# Substitutions in a minibinder against a putative phage metallopeptidase

Target, a bacterial putative phage metallopeptidase domain-containing protein: MQKRPYPPENILGLEPEFDGYEFEPAPEVKKWIWDTFIQPDGELYNEDHDHISAFEGSFFEVLWASGGFIKGERLVLGQCEKVMFRAGGWQKARQELQMRRWFGHVPEYLITLDAQHCADCTDMEFCALVEHELYHIGVKRDEDGNMLMSR

Starting binder, 93 residues: SDDYGYDEDGNGLSSYAVKLTLMIMLRLYQRGVLSPLELGEAFNIFLSNHPNADPRDPVFQELARILKENRDKVPDKNFRGYRRVMKRNRLPQ

The two are predicted to dock like this:
């Protein structure tokens, strides 16, 4: 199996509970995802994600987070969010500026990964986490098998 | 929940996360990336760390079937994690 990316040292070993969360844009993970899961010659190519390759530009971006968080009964190690700003005016503008500073644009989807978990997990656990997040950029299929965008 | 994570009891990855990791192993084998020996090593290491895996899961069963069919290429030591899961569930190996 090809070597998967690892988080940078500056985001590891932190205590977000005390110091707040830190984040690092992860263009290397985005490229690895594209080469591994999206391109047909990728080691883990999965046709369920073909809809992602149909979009021009950066449809999704990846972000390292300095740690996970508790949601209900689970420690969350990754998340995929459709990027939608509910606020208007300057609040929206600040949120858009943050995306542009990280990625140079505002993506449709943002995948956030717990850097400490990803540094400590096995390669196959990393692949499983990533594929789970890709399914959040999912597609419904109608009765003829045609793709519909997931909500 | 559709979030990937650890269960609240601290025993490791959620049942969903365990299943996804087994599916990754199977796909890597099916695409020729892993040899039977490499698959056996990965399966053993993973199950040793996650003995709560469900042996009734079709993906678990298919991985086990593949490794047993390739027993001449997979050292007995690489079945330790599998045997631990089967014993925990009171199932024959």
């Amino acid at each position: 199996m090809q070597k998967r990316p690892y988080p940078p040292e500056n985001i590891l070993g932190l205590e977000p509970e005390f110091d707040g969360y830190e984040f690092e844009p992860a263009p290397e993970v985005k490229k690895w995802i594209w080469d591994t899961f999206i391109q047909p010659d990728g080691e883990l190519y999965n046709e369920d994600h073909d809809h992602i390759s149909a979009f021009e530009g950066s449809f999704f971006e990846v972000l390292w987070a300095s740690g996970g968080f508790i949601k209900g009964e689970r420690l969350v190690l990754g998340q995929c969010e459709k990027v939608m700003f509910r606020a208007g005016g300057w609040q929206k503008a600040r949120q858009e500026l943050q995306m542009r500073r990280w990625f140079g644009h505002v993506p449709e989807y943002l995948i956030t990964l717990d850097a400490q978990h990803c540094a400590d997990c096995t390669d196959m656990e990393f692949c499983a986490l990533v594929e789970h997040e890709l399914y959040h950029i999912g597609v419904k299929r109608d009765e003829d098998g045609n793709m519909l965008m997931s909500r | 929940s559709d979030d990937y994570g650890y269960d609240e009891d601290g025993n490791g990855l959620s049942s969903y996360a365990v299943k996804l990791t087994l599916m990754i192993m199977l796909r890597l084998y099916q695409r020729g990336v892993l040899s039977p020996l490499e698959l056996g090593e990965a399966f053993n290491i993973f199950l040793s760390n996650h003995p709560n895996a469900d042996p009734r899961d079709p993906v678990f069963q298919e991985l086990a079937r593949i490794l047993k069919e390739n027993r001449d290429k997979v050292p007995d030591k690489n079945f330790r994690g599998y045997r631990r899961v089967m014993k925990r569930n009171r199932l024959p190996q």

The binder's first helix lies against target L44 and the helical target residues M124, A128 and H132, while a short binder strand pairs with the backbone of target L75. Residues not marked as the target's belong to the binder. All structures and binding effects here are computed, not measured.

## G to E at position 5, H to E at position 50

Problem: Should I prioritize this pair when choosing binders to make?

Solution: No, predicted binding falls sharply, and no reliable pose emerges. G5 lies near target R74, L75 and L77, where a side chain may not fit. H50 hydrogen-bonds to target E125, which a glutamate could repel. The start remains the running best.

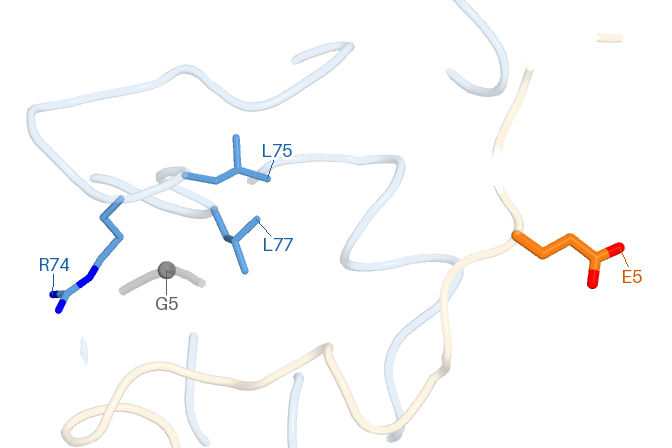
G to E at position 5 is overlaid on the earlier pose, old residue gray, new orange, and target R74, L75 and L77 blue. Only one of the repeated predictions is pictured each time, with dashes for its possible hydrogen bonds; the description keeps to bonds found in a majority of the models.

## Y to N at position 16, T to Y at position 21

Problem: Do these substitutions make the binder stick better?

Solution: No, modelled binding is worse. Y16 packs against and hydrogen-bonds to target H132, which the shorter N16 hardly reaches. Y21 adds contact with target A128, but D7 loses its salt bridge to target R74.

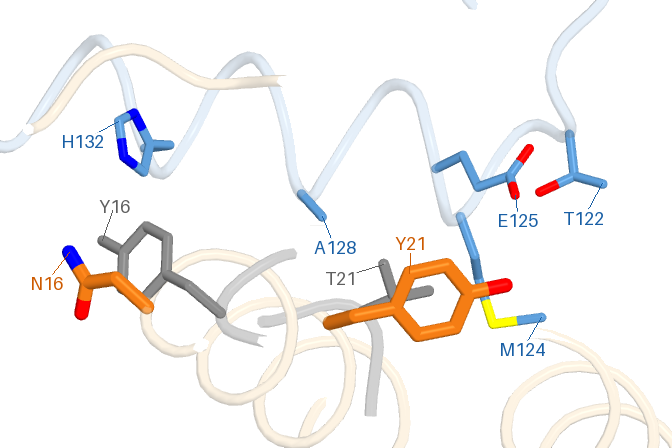
Y to N at position 16 and T to Y at position 21 appear with target M124, E125 and H132.

## D to Y at position 7, R to I at position 27

Problem: Does this pair make a weaker binder?

Solution: Yes, much weaker in the prediction, with no dependable placement. D7 and R27 form salt bridges with target R74 and E131 respectively, and neither uncharged replacement can do so.

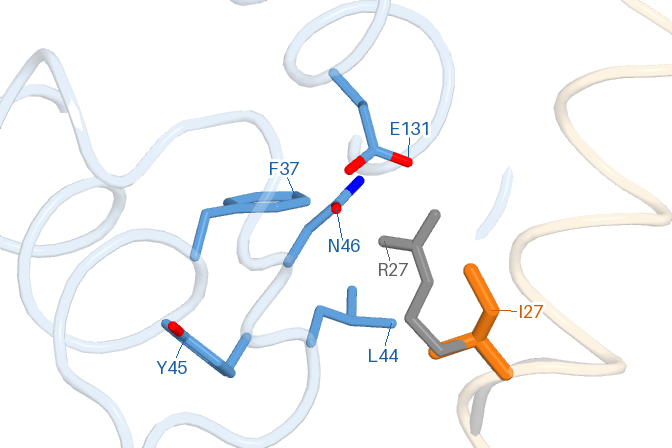
R to I at position 27 is overlaid on the earlier pose near target L44 and E131.

## Y to D at position 4, S to T at position 14, I to S at position 24

Problem: Are these substitutions likely to strengthen binding?

Solution: No, they are expected to weaken it greatly, and the pose is uncertain. Y4 rests against target L77, A128, L129 and H132, and I24 against target L44, C127 and A128. Small polar replacements probably sacrifice this largely hydrophobic packing. S14 only grazes target R74.

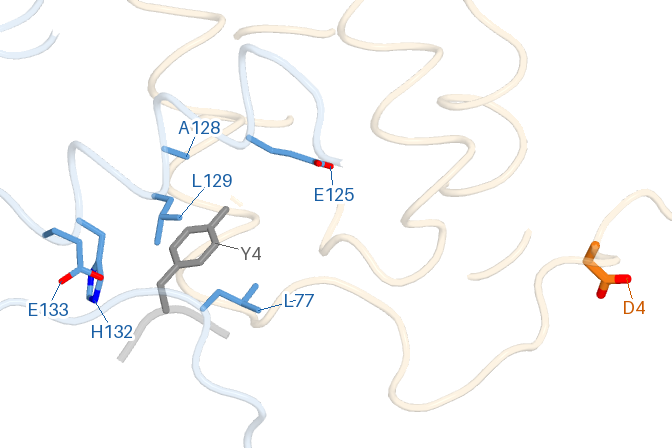
Y to D at position 4 is overlaid on the earlier pose near target L77, L129 and H132.

## T to V at position 21, R to L at position 27

Problem: Weaker or stronger: the binder with this pair?

Solution: Far weaker, as computed, with no convincing pose. Valine removes the T21 hydroxyl beside target M124 and E125. Leucine cannot reproduce R27's salt bridge or its hydrogen bond to the target L44 backbone.

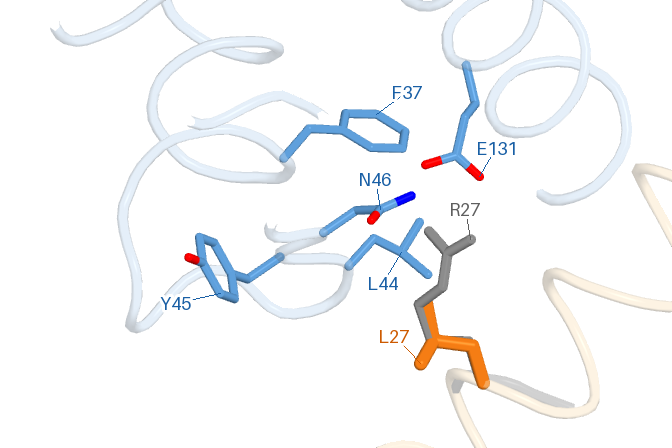
R to L at position 27 is overlaid on the earlier pose near target L44 and E131.

## D to Y at position 2, Y to F at position 4, T to R at position 21

Problem: Does this variant show enhanced affinity over the running best?

Solution: No, predicted affinity is greatly diminished, and placement is unreliable. Possible causes include losing D2's hydrogen bond to target H136, removing the Y4 hydroxyl, and crowding target M124 with arginine.

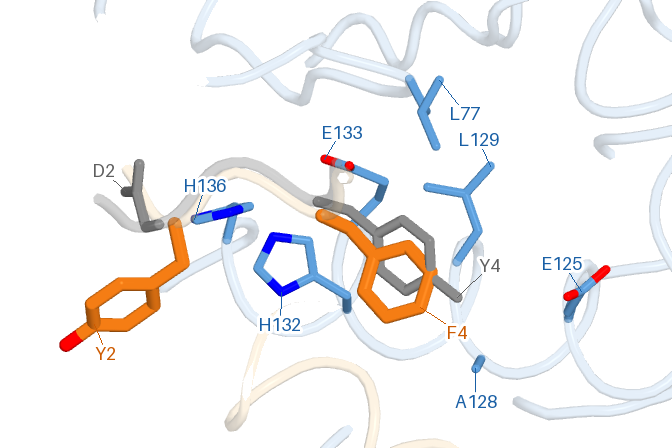
D to Y at position 2 and Y to F at position 4 appear with target L77, H132 and H136.

## S to Q at position 1, R to I at position 27

Problem: Does this pair deserve priority?

Solution: No, computed binding drops steeply, leaving no trustworthy pose. S1 has no stable target contact, so suspicion falls on losing R27's polar bonds, although no variant changes R27 alone.

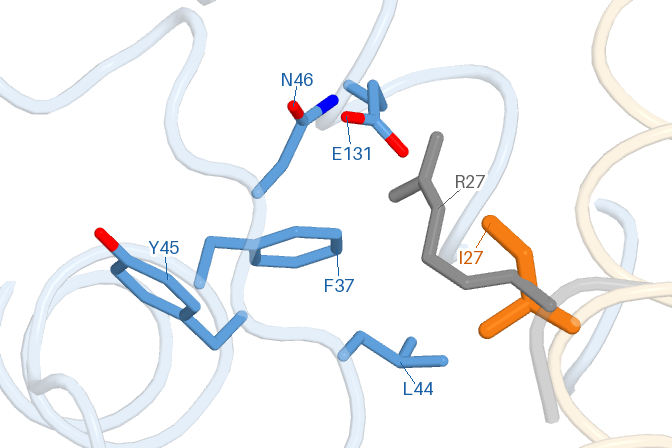
R to I at position 27 appears with target L44, N46 and E131.

## N to D at position 78, R to K at position 80

Problem: Does the binder hold on better with these substitutions?

Solution: Yes, predicted binding improves, and this becomes the running best. Both positions lie in the fourth helix, without steady target contact before or after. R27 gains a hydrogen bond to the target Y45 backbone and loses packing against target L44, which does not clearly explain the gain.

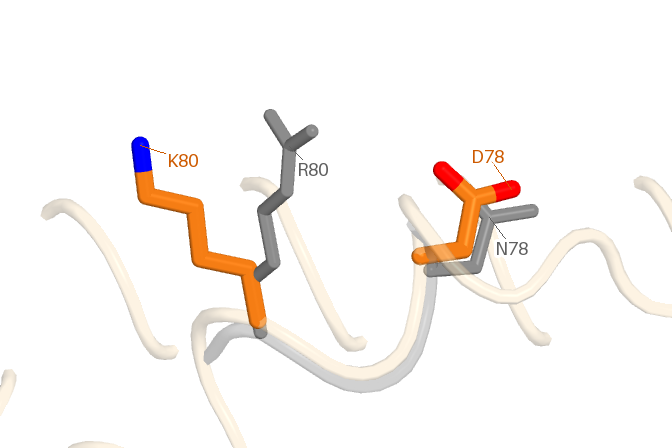
N to D at position 78 and R to K at position 80 appear with no target residue nearby.

## Y to M at position 4, S to W at position 14, I to M at position 24

Problem: Do these substitutions weaken the binder?

Solution: Yes, it is modelled as weaker. M4 gains a backbone hydrogen bond with target L77, but lacks Y4's packing against target L77 and A128 and its hydrogen bond to the target E125 backbone. That loss may outweigh M24's added contact with target E131. W14 finds no lasting partner.

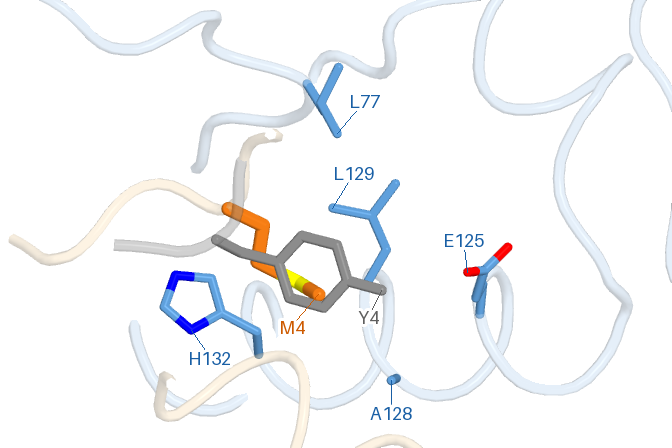
Y to M at position 4 appears with target L77, L129 and H132.

## Y to L at position 6, R to E at position 31, F to Y at position 46

Problem: Is this combination likely to tighten binding?

Solution: No, predicted binding is far weaker, with the pose unresolved. Leucine removes the strand's aromatic ring from target L75 and L77. Glutamate cannot donate R31's hydrogen bonds to the backbone of target G42 and E43, and Y46 adds a hydroxyl near target E125. Any of these could contribute.

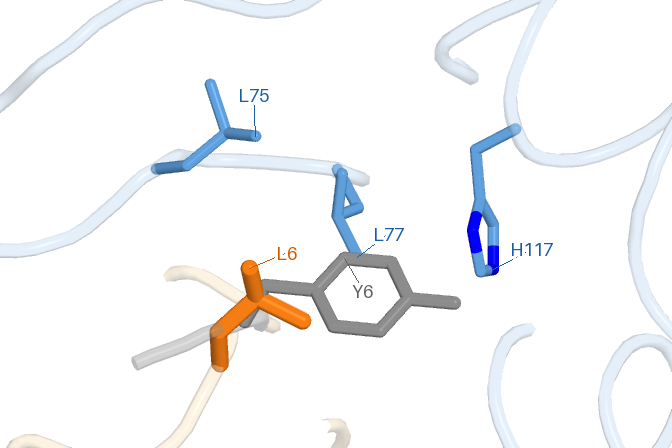
Y to L at position 6 appears with target L75, L77 and H117.

## R to K at position 31, F to K at position 46

Problem: Weaker or stronger: the binder with both lysines?

Solution: Much weaker, by prediction. K31 touches target E43 but loses R31's hydrogen bonds. K46 replaces packing against target E125 with a salt bridge, while T21 and H50 lose their contacts with that residue. The new charge pair may displace useful interactions.

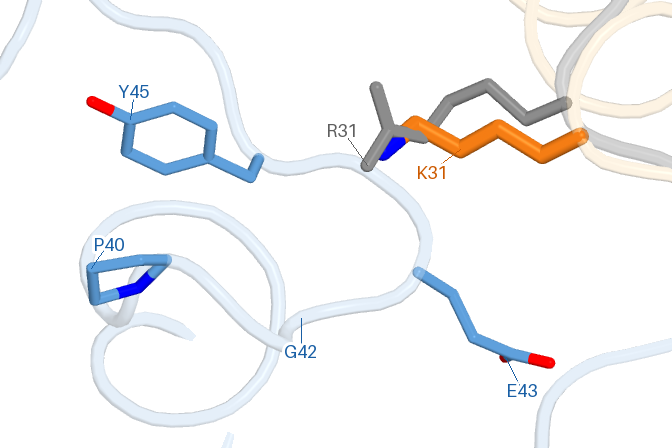
R to K at position 31 appears with target G42 and E43.

## S to T at position 35, F to H at position 46

Problem: Is this variant's affinity enhanced over the running best?

Solution: Yes, computed affinity is enhanced, and both substitutions carry forward. Loop position 35 has no steady target contact either way. H46, in the second helix, only brushes target E125, leaving H50's hydrogen bond intact. The benefit may be indirect, as R27 regains packing against target L44 and R31 meets target Y45.

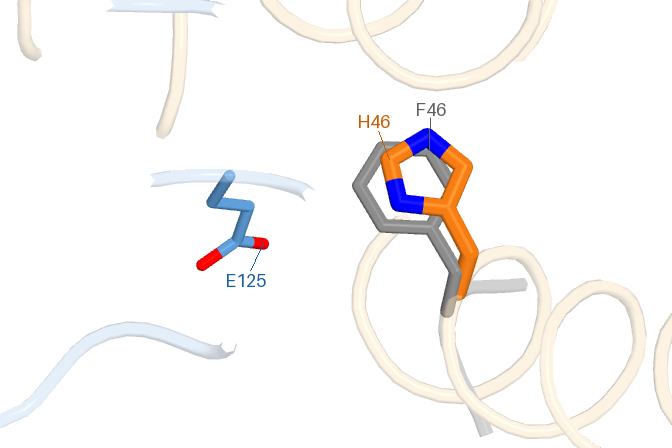
F to H at position 46 appears with target E125.

## D to E at position 7, R to V at position 31

Problem: Should I put this variant forward for making?

Solution: No, expected binding falls sharply. E7 keeps the salt bridge to target R74, but V31 loses R31's hydrogen bonds to the backbone of target P40, G42 and E43. R27 also loses its hydrogen bond to target L44, suggesting a disturbance along the helix.

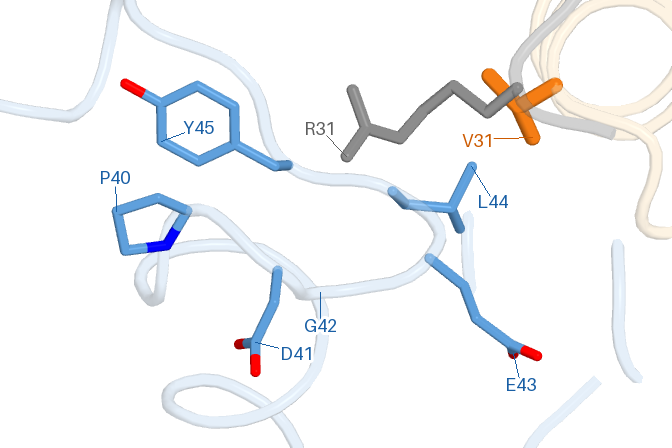
R to V at position 31 appears with target P40, G42 and E43.

## D to N at position 7, S to E at position 14, H to K at position 46

Problem: Do these substitutions help the binder stick?

Solution: No, modelled binding is far worse. Neutral N7 gives up the salt bridge to target R74, and E14 makes no stable contact. K46 again pairs with target E125, apparently without compensating, while Y4, Y6 and L13 each lose some packing.

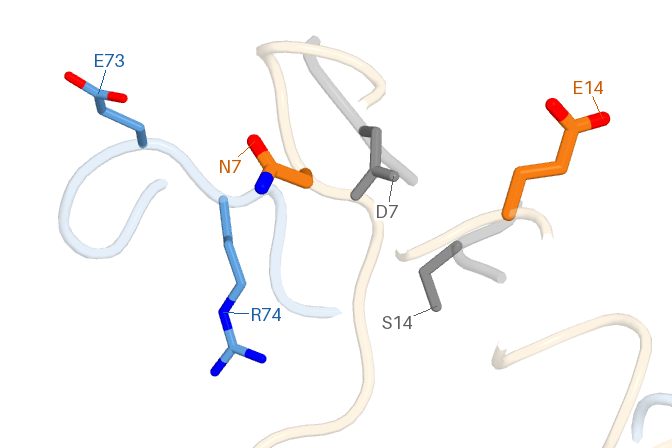
D to N at position 7 and S to E at position 14 appear with target E73 and R74.

## Y to F at position 6, E to K at position 8, V to D at position 33

Problem: Is this variant a weaker binder?

Solution: Yes, it is predicted to be weaker. F6 lacks the hydroxyl with which Y6 hydrogen-bonds to target H117. V33 packs against target M1 and E43, whereas D33 brings a like charge near that glutamate. These costs probably exceed the value of K8's new salt bridge to target E73.

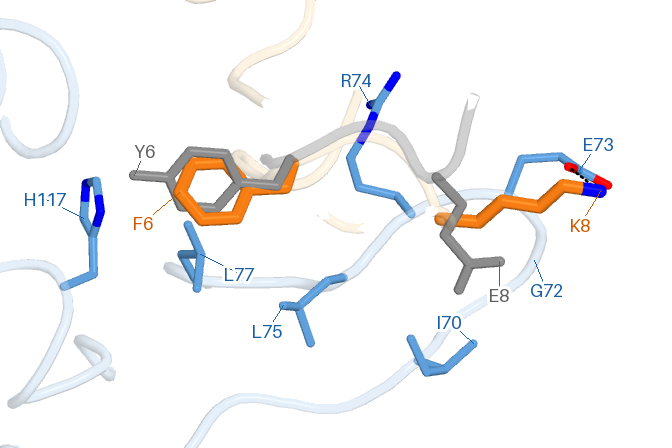
Y to F at position 6 and E to K at position 8 appear with target E73, L75 and H117.

## E to D at position 8, I to T at position 24

Problem: Is stronger binding likely with this pair?

Solution: No, a large loss is predicted. T24 keeps I24's contact with target L44 but misses target C127 and A128, suggesting that nonpolar bulk matters here. D8 retains the backbone hydrogen bond to target E73 but brings their negative charges close.

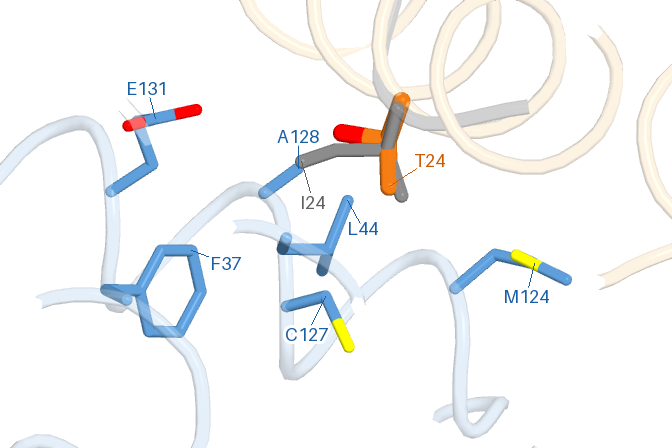
I to T at position 24 appears with target L44, C127 and A128.

## M to R at position 23, R to S at position 31, E to V at position 41

Problem: Weaker or stronger: the binder with these substitutions?

Solution: Stronger, as modelled, and it becomes the running best. S31 loses R31's hydrogen bonds and only skims target E43. Helical positions 23 and 41 have no steady target contact before or after. The contacts do not explain the gain, but R31 is evidently dispensable in this combination.

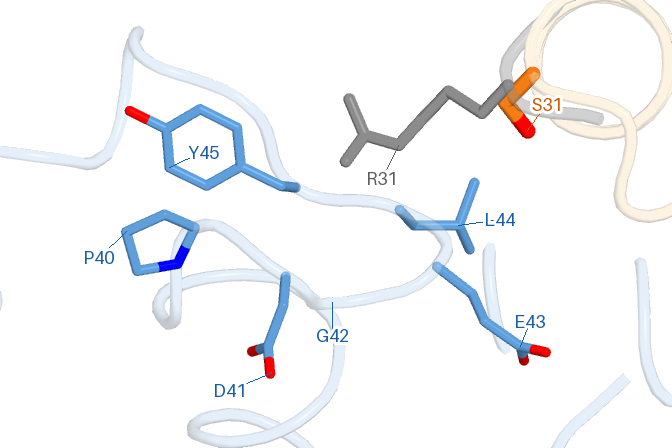
R to S at position 31 appears with target P40, G42 and E43.

## What this target wants

That last variant is the overall best, with predicted binding far above the start. It carries R23, S31, T35, V41, H46, D78 and K80.

Final binder: SDDYGYDEDGNGLSSYAVKLTLRIMLRLYQSGVLTPLELGVAFNIHLSNHPNADPRDPVFQELARILKENRDKVPDKDFKGYRRVMKRNRLPQ

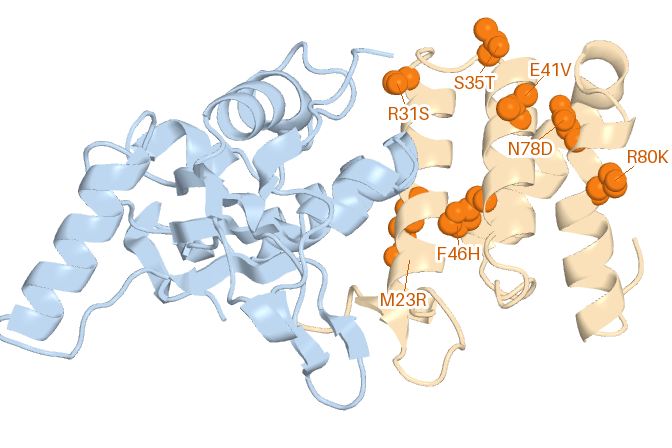
The final complex shows the target pale blue, the binder pale orange, and side chains changed from the start as orange spheres.

The predictions favor preserving the central contacts and varying the periphery, though grouped substitutions leave individual contributions uncertain. They favor tyrosines that both pack and hydrogen-bond: Y4 and Y16 around target H132, and Y6 beside target L75 and H117. Nonpolar L20, I24 and L28, with compact T21, cover the patch around target L44, M124 and A128. Acidic D7 and basic R27 complement target R74 and E131, while H50 hydrogen-bonds to target E125.

The predictions disfavor variants with a hydrophobic residue at position 27, a small polar one at 24, lysine at 46, or acidic side chains pressed close to the target's glutamates. They suggest that an added salt bridge is a poor trade for established packing and hydrogen bonds.